The starting design is an 80-residue minibinder that lays a β-sheet against its target, a bacterial NifU N-terminal domain-containing protein of the NIF system for FeS cluster assembly. The structures and the outcomes, whether a change strengthens, weakens or maintains binding, are all computational predictions rather than measurements.

Target sequence: MDLYSDSILDHYKHPHHSGVLKKYSGRAVEYNPLCGDTIQADILMDQKGKIKDIGFIGSGCAISQAAMSLLSDWLIGKTSSEIQAWNTEDMIGLLHVPISQGRSTCATLGLAAVKHAVNKRA

Starting binder sequence: SKNEGKTLVINIMEDYEGLLYLIIFLVKDGKSELLYVDKEVDKDNPKELKKMKRKIKKAIKIAKKKKLKVIVKDPFGVLQ

Backbone model:
């Protein structure tokens, strides 16, 4: 009866960094027009150019929610270039479970939002 | 036209604690431009829900006047 790993279920039940930030360096929204899923990402960078804080809100499935939570943990302390270097395969690998081709967008929409938020920094 | 191919998306989303957020953005050619994020709204507070409803209705009216396509995502029934 293991449709998801214990890590995914825990992050789905107890999502890390859910909400918006009151203070942020960058903010962006990503939208999947095929299914209507939406994720907004807020980031706060410190003076060293590393992620200090993250906020996510979104609509979507359990995989999308868990992916945002797992990604949020990874993002703390990362630089812009480390974030931009991550690809779909890296993001799916963070989940440690097989992701069907049709679920790939669910797993990666949050990463796209973060990359855009990083590019929209002042 | 300057608004041709643009869609206004009005999306109500919920965080883990059950607080609602109103997010309004434009979509064109697969790219999104964030226009508005409301602050946290308590779905058990009728005054806050009424304010959110008014903001959504105003956004729809403006979008129709500007001939934008409109998508409203309201899974919580705020408009009803």
């Amino acid at each position: 009866m293991d449709l998801y790993s214990d890590s995914i279920l825990d992050h789905y039940k107890h999502p890390h960094h859910s909400g918006v930030l009151k203070k942020y360096s960058g903010r962006a929204v990503e939208y999947n027009p095929l299914c209507g899923d939406t994720i907004q990402a807020d980031i706060l960078m410190d003076q060293k150019g590393k992620i200090k804080d993250i906020g996510f809100i979104g609509s979507g499935c359990a995989i999308s929610q868990a992916a945002m939570s797992l990604l949020s943990d990874w993002l703390i302390g990362k630089t812009s270039s480390e974030i931009q270097a991550w690809n779909t395969e890296d993001m799916i690998g963070l989940l440690h479970v097989p992701i069907s081709q049709g679920r790939s967008t669910c797993a990666t929409l949050g990463l796209a939002a973060v990359k855009h938020a990083v590019n929209k920094r002042a | 036209s300057k608004n041709e191919g643009k869609t206004l998306v009005i999306n109500i989303m919920e965080d883990y604690e059950g607080l609602l957020y109103l997010i309004i953005f434009l979509v064109k050619d697969g790219k999104s431009e964030l226009l508005y994020v409301d602050k946290e709204v308590d779905k058990d507070n009728p005054k806050e829900l009424k304010k959110m409803k008014r903001k959504i209705k105003k956004a729809i009216k403006i979008a129709k006047k500007k001939k934008l396509k409109v998508i409203v995502k309201d899974p919580f029934g705020v408009l009803q």

The binder's V9, F25, V27 and S32 cover target strand residues V29 and Y31, while its L34 and V37 reach target R27. Nearby, binder N11, M13, Y21, I23 and K73 spread over target V20, G36, T38, I57 and G58, and binder Y16 meets the target stretch from K13 to S18. Each round makes replacements in the working design, the best found so far, and is compared with it.

The first round is Y16L+I23S. The loop residue Y16 hydrogen-bonds to target H14 and the K13 backbone, makes a backbone bond with target S18, and packs against H14 and P15, while I23, in the second strand, rests on target I57. The pair scores far below the starting design, and no reliable bound arrangement emerges. Leucine lacks tyrosine's ring and hydroxyl, and serine offers little nonpolar surface to an isoleucine, so either could be responsible.

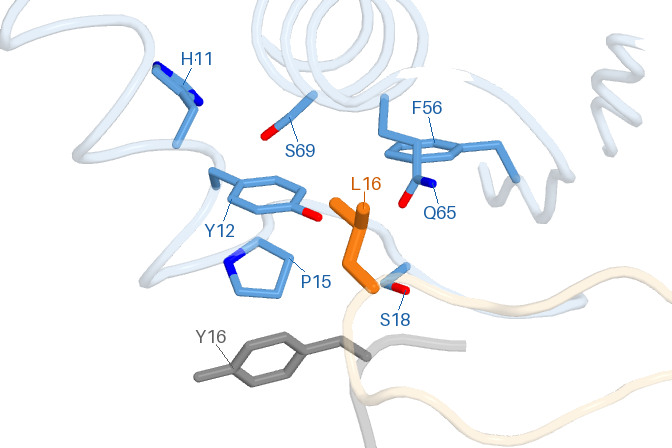
Y16L near target Y12, P15 and S18, with the old side chain in gray, the new one in orange and target residues in blue, as in all close-ups. These views use one predicted model apiece and draw its polar contacts as dashes; the description keeps to bonds found in a majority of the models.

Next, V27G removes a second-strand side chain that lies against target Y31. This is computed to be highly unfavorable, leaving the binder's placement uncertain. Glycine cannot cover the tyrosine ring and is a poor strand former, so both packing and sheet stability probably suffer.

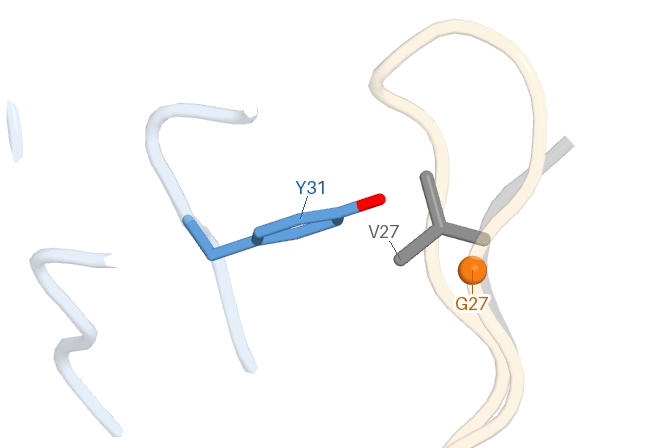
V27G beside target Y31.

F25M alters the same strand, where the phenylalanine spans target V29, Y31 and T38. The variant is predicted to bind much worse and has no dependable docking position. Methionine is also hydrophobic, but its flexible chain may be a poor substitute for a flat ring that meets these residues together.

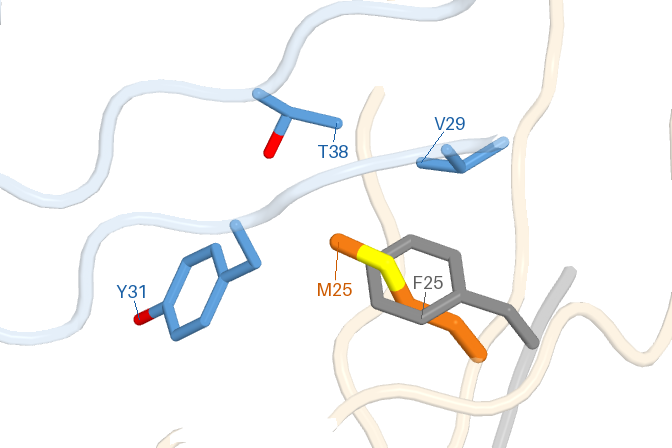
F25M with target V29, Y31 and T38.

F25W puts a larger aromatic group in place of that ring between target V29, Y31 and T38. It scores far below the working design, again without a convincing complex. Aromatic character alone seems insufficient, and the site may be sensitive to size and shape.

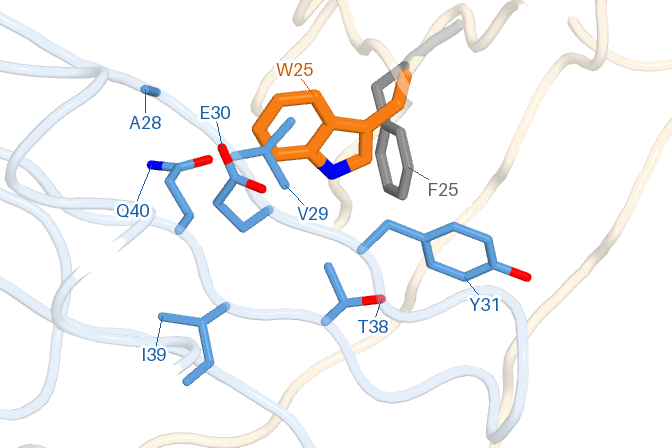
F25W, laid onto the earlier design's pose, near target V29, Y31, T38 and Q40.

In N11K+E17K, the first-strand asparagine hydrogen-bonds to target T38, whereas the loop glutamate has no lasting target contact. The combination is computed to be favorable and becomes the working design. K11 keeps the bond to T38, packs against it, and adds hydrogen bonds to target S59 and the G36 backbone. Elsewhere, binder L34 gains contact with target Q40 and binder K39 with target V20, while Y16 loses its backbone bond to target S18 and K73 leaves target G36. Lysine's reach plausibly helps at position 11, but K17, though it makes no steady contact, also changes the charge, and the two effects are not separated.

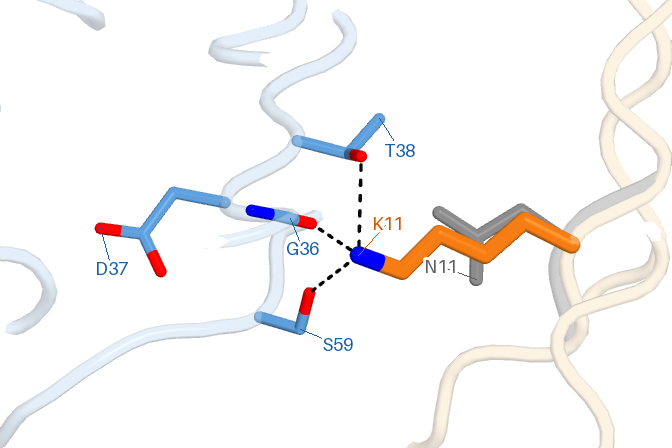
N11K among target G36, D37, T38 and S59.

M13V shortens a first-strand residue that now touches target T38, I57, G58 and S59. The resulting binder is predicted to bind better, and the replacement is kept. V13 touches only G58, and binder I23 loses a contact with target Q40, so the contacts do not explain the gain. Valine's preference for strands, or its compact fit over a glycine, may contribute.

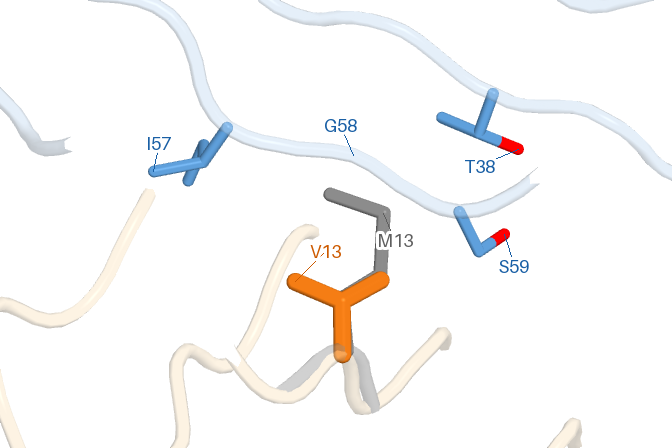
M13V facing target T38, I57, G58 and S59.

V37T is a replacement of similar size in the third strand, where the valine packs against target R27 and Q40. It scores above the working design and is carried forward. T37 gives up the R27 contact but both packs against Q40 and hydrogen-bonds to it. Threonine preserves the branched shape while offering a hydroxyl to the glutamine amide, a likely source of the improvement.

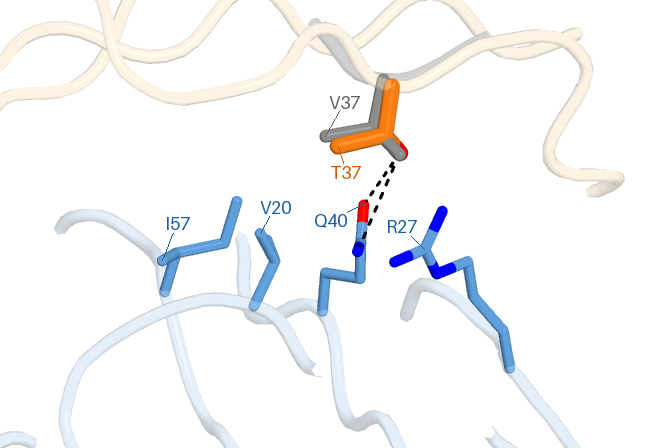
V37T with target V20, R27, Q40 and I57.

S32A takes the hydroxyl from a third-strand serine that sits against target V29. Predicted binding is essentially unchanged, and the serine stays. A32 only grazes target V29, Y31 and H116, suggesting that neither the hydroxyl nor close packing here contributes much.

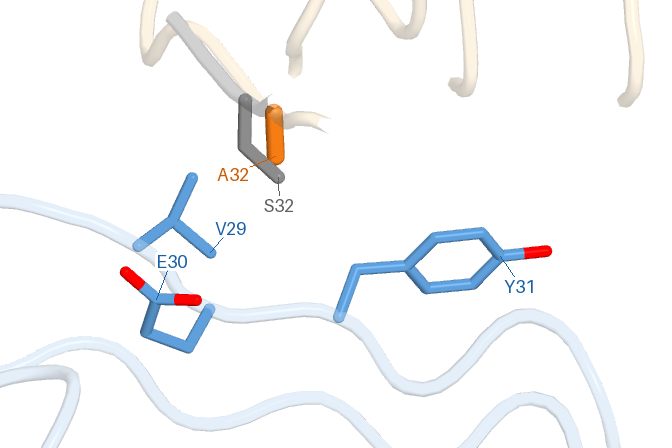
S32A beside target V29, E30 and Y31.

F25K+L34P changes both the ring over target V29, Y31 and T38 and the third-strand leucine that contacts target R27, V29 and Q40. Together they are computed to be strongly unfavorable, and the binder cannot be placed with confidence. Lysine brings charge into a largely nonpolar patch, and proline removes a backbone NH and tends to disrupt strands. Either might suffice.

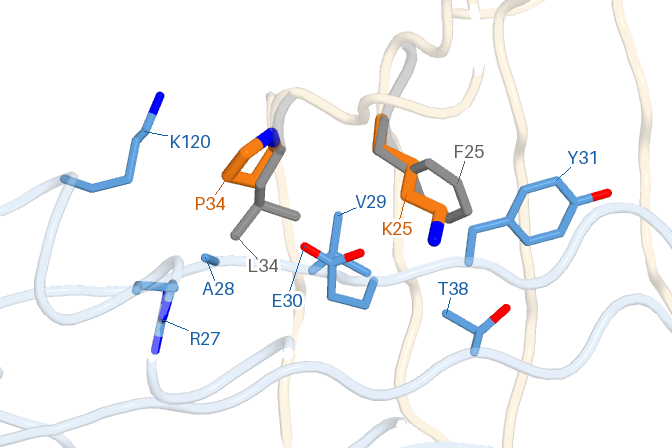
F25K+L34P, laid onto the earlier design's pose, near target R27, V29, Y31 and T38.

Y21N replaces a second-strand tyrosine lying across target V20 and I57. The variant scores below the working design. N21 still touches I57 but no longer reaches V20, so a short polar side chain probably leaves this hydrophobic pair less well covered.

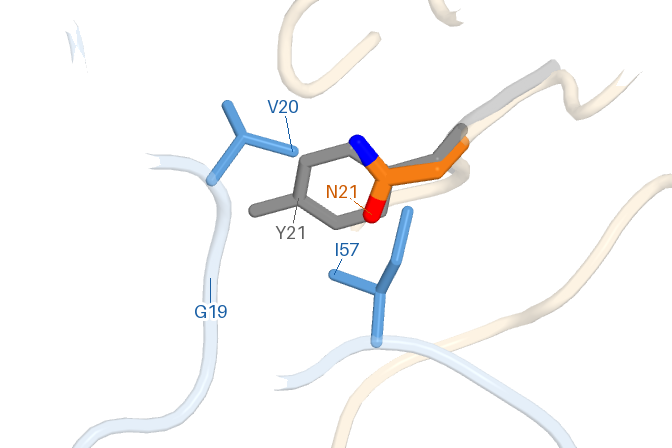
Y21N with target G19, V20 and I57.

S32A+K50R revisits the serine next to target V29 and also changes a helix lysine that has no regular contact with the target. The pair scores level with the working design and is not adopted. A32 again just brushes target V29, Y31 and H116, and R50 forms no steady contact either. Since S32A alone is neutral, this charge-preserving helix replacement appears neutral too.

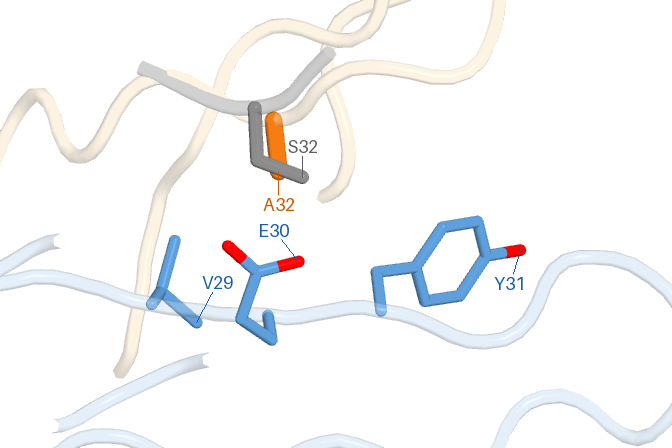
S32A, from the pair S32A+K50R, near target V29, E30 and Y31.

K11N+T37K involves the lysine hydrogen-bonded to target G36, T38 and S59 and the threonine bonded to target Q40. This design is predicted to bind far worse, with no trustworthy model of the complex. Asparagine probably cannot span the lysine's partners, and a lysine at 37 could be repelled by target R27. The starting design docks with N11, which casts some suspicion on T37K, but its effect is not isolated.

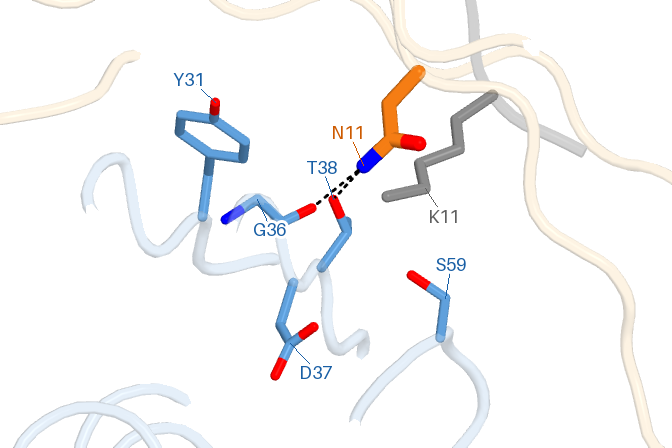
K11N with target Y31, G36, D37, T38 and S59.

V9L+F25Y enlarges two residues that meet target Y31: V9 in the first strand, and F25, which also touches target V29 and T38. The computed result is very unfavorable, and the binding geometry is unresolved. A longer aliphatic chain and an added hydroxyl may crowd a closely fitted patch, although the share of each is unknown.

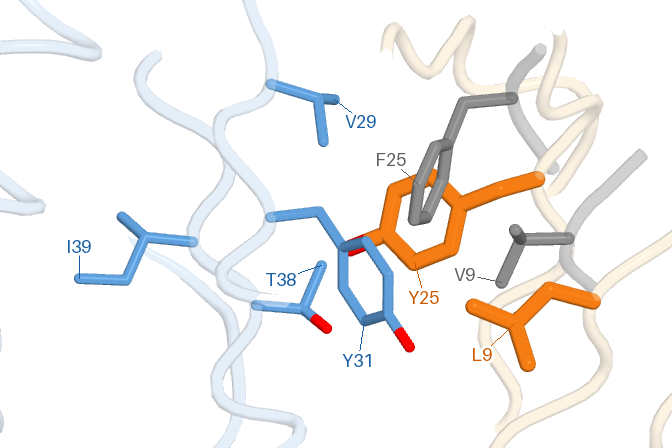
V9L+F25Y around target V29, Y31, T38 and I39.

In E14D+Y21K, the first-strand glutamate only skims target G58, while the tyrosine covers target V20 and I57. The variant falls far below the working design in score and yields no credible bound structure. Losing the ring is the likelier cause, given Y21N, but aspartate is a poor strand former and may add to the cost.

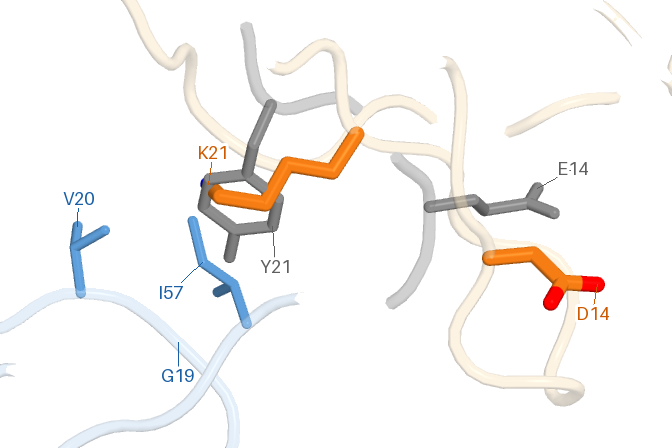
E14D+Y21K near target G19, V20 and I57.

E14W changes that glutamate, with its marginal contact to target G58, on its own. It is computed to be unfavorable. The tryptophan also scarcely reaches G58, so the contacts offer no explanation. A large hydrophobic group left exposed, or the lost negative charge, could be involved.

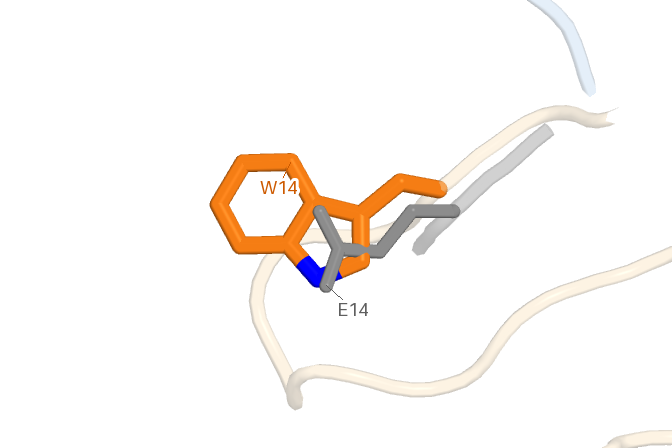
E14W, with no target residue close enough to be drawn.

K11F+F25N introduces a ring in place of the lysine bonded to target G36, T38 and S59, and removes the ring over target V29, Y31 and T38. The design is predicted to bind much worse. F11 packs against target Y31, G36, D37 and T38 without the former hydrogen bonds, and N25 retains only V29. Binder V13 gains target I57, Y16 regains its backbone bond to target S18, and S32 bonds to the target Y31 backbone, while L34 loses target Q40. The new contacts apparently cannot make up for the lost polar network and the missing ring at 25.

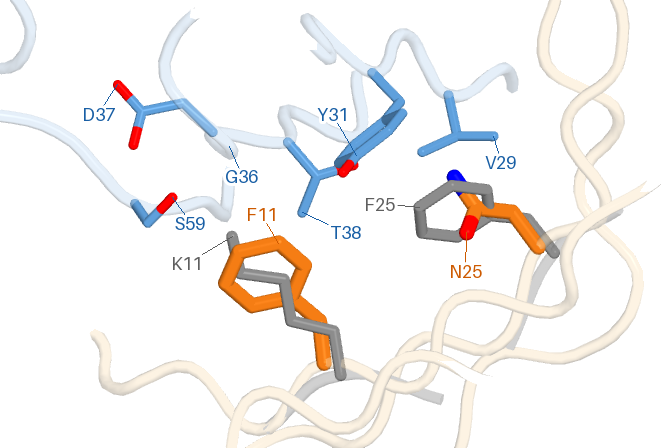
K11F+F25N with target V29, Y31, G36, D37, T38 and S59.

E33A+L34I alters neighbors in the third strand: a glutamate at the edge of contact with target K120, and the leucine on target R27, V29 and Q40. The pair scores below the working design. A33 lightly touches target V29, I34 keeps the leucine's partners, and binder V13 gains target I57. The contacts give no clear cause, though a lost attraction to K120 or the different branching of isoleucine could matter.

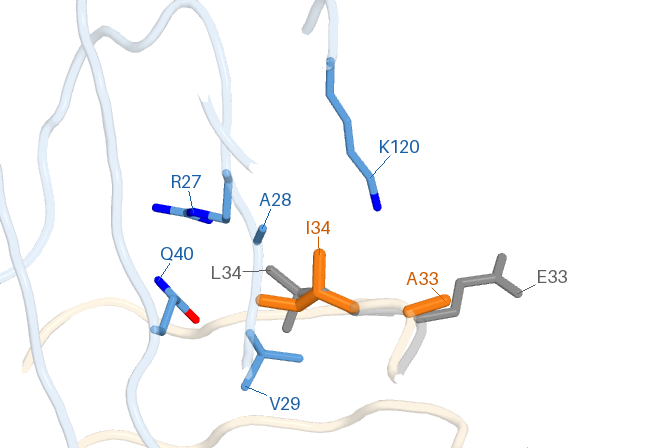
E33A+L34I near target R27, V29, Q40 and K120.

The best design overall is therefore the one reached with V37T, carrying N11K+M13V+E17K+V37T. It scores far above the starting design, and its interface is modelled with confidence.

Final binder sequence: SKNEGKTLVIKIVEDYKGLLYLIIFLVKDGKSELLYTDKEVDKDNPKELKKMKRKIKKAIKIAKKKKLKVIVKDPFGVLQ

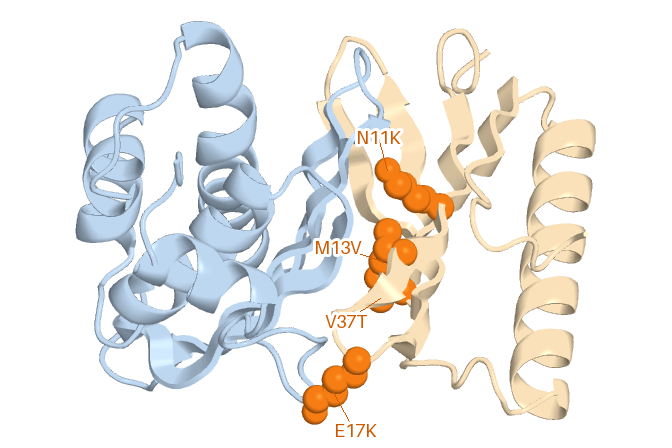
The final complex, with the target in pale blue, the binder in pale orange and side chains that differ from the start as orange spheres.

For this target, the predictions favor a sheet with a closely fitted nonpolar center and polar contacts around it. Target V29, Y31 and T38 call for phenylalanine at binder position 25, flanked by valines at 9 and 27. Every variant lacking F25 is predicted to bind far worse, including the single replacements with methionine and tryptophan. Target V20 and I57 suit a broad ring such as Y21, and a compact valine at 13 is preferred to methionine over target G58. Binder Y16, I23 and L34 are best retained, although each is tested only in combination.

Among the polar contacts, the models favor lysine at 11, adopted together with K17, to reach target G36, T38 and S59, and threonine at 37 to bond with target Q40. Position 32 accepts serine or alanine, and position 50 lysine or arginine. The changes to avoid are reshaping the ring at 25, glycine at 27, a short polar or charged residue at 21, tryptophan at 14 and, probably, proline within the contacting strands.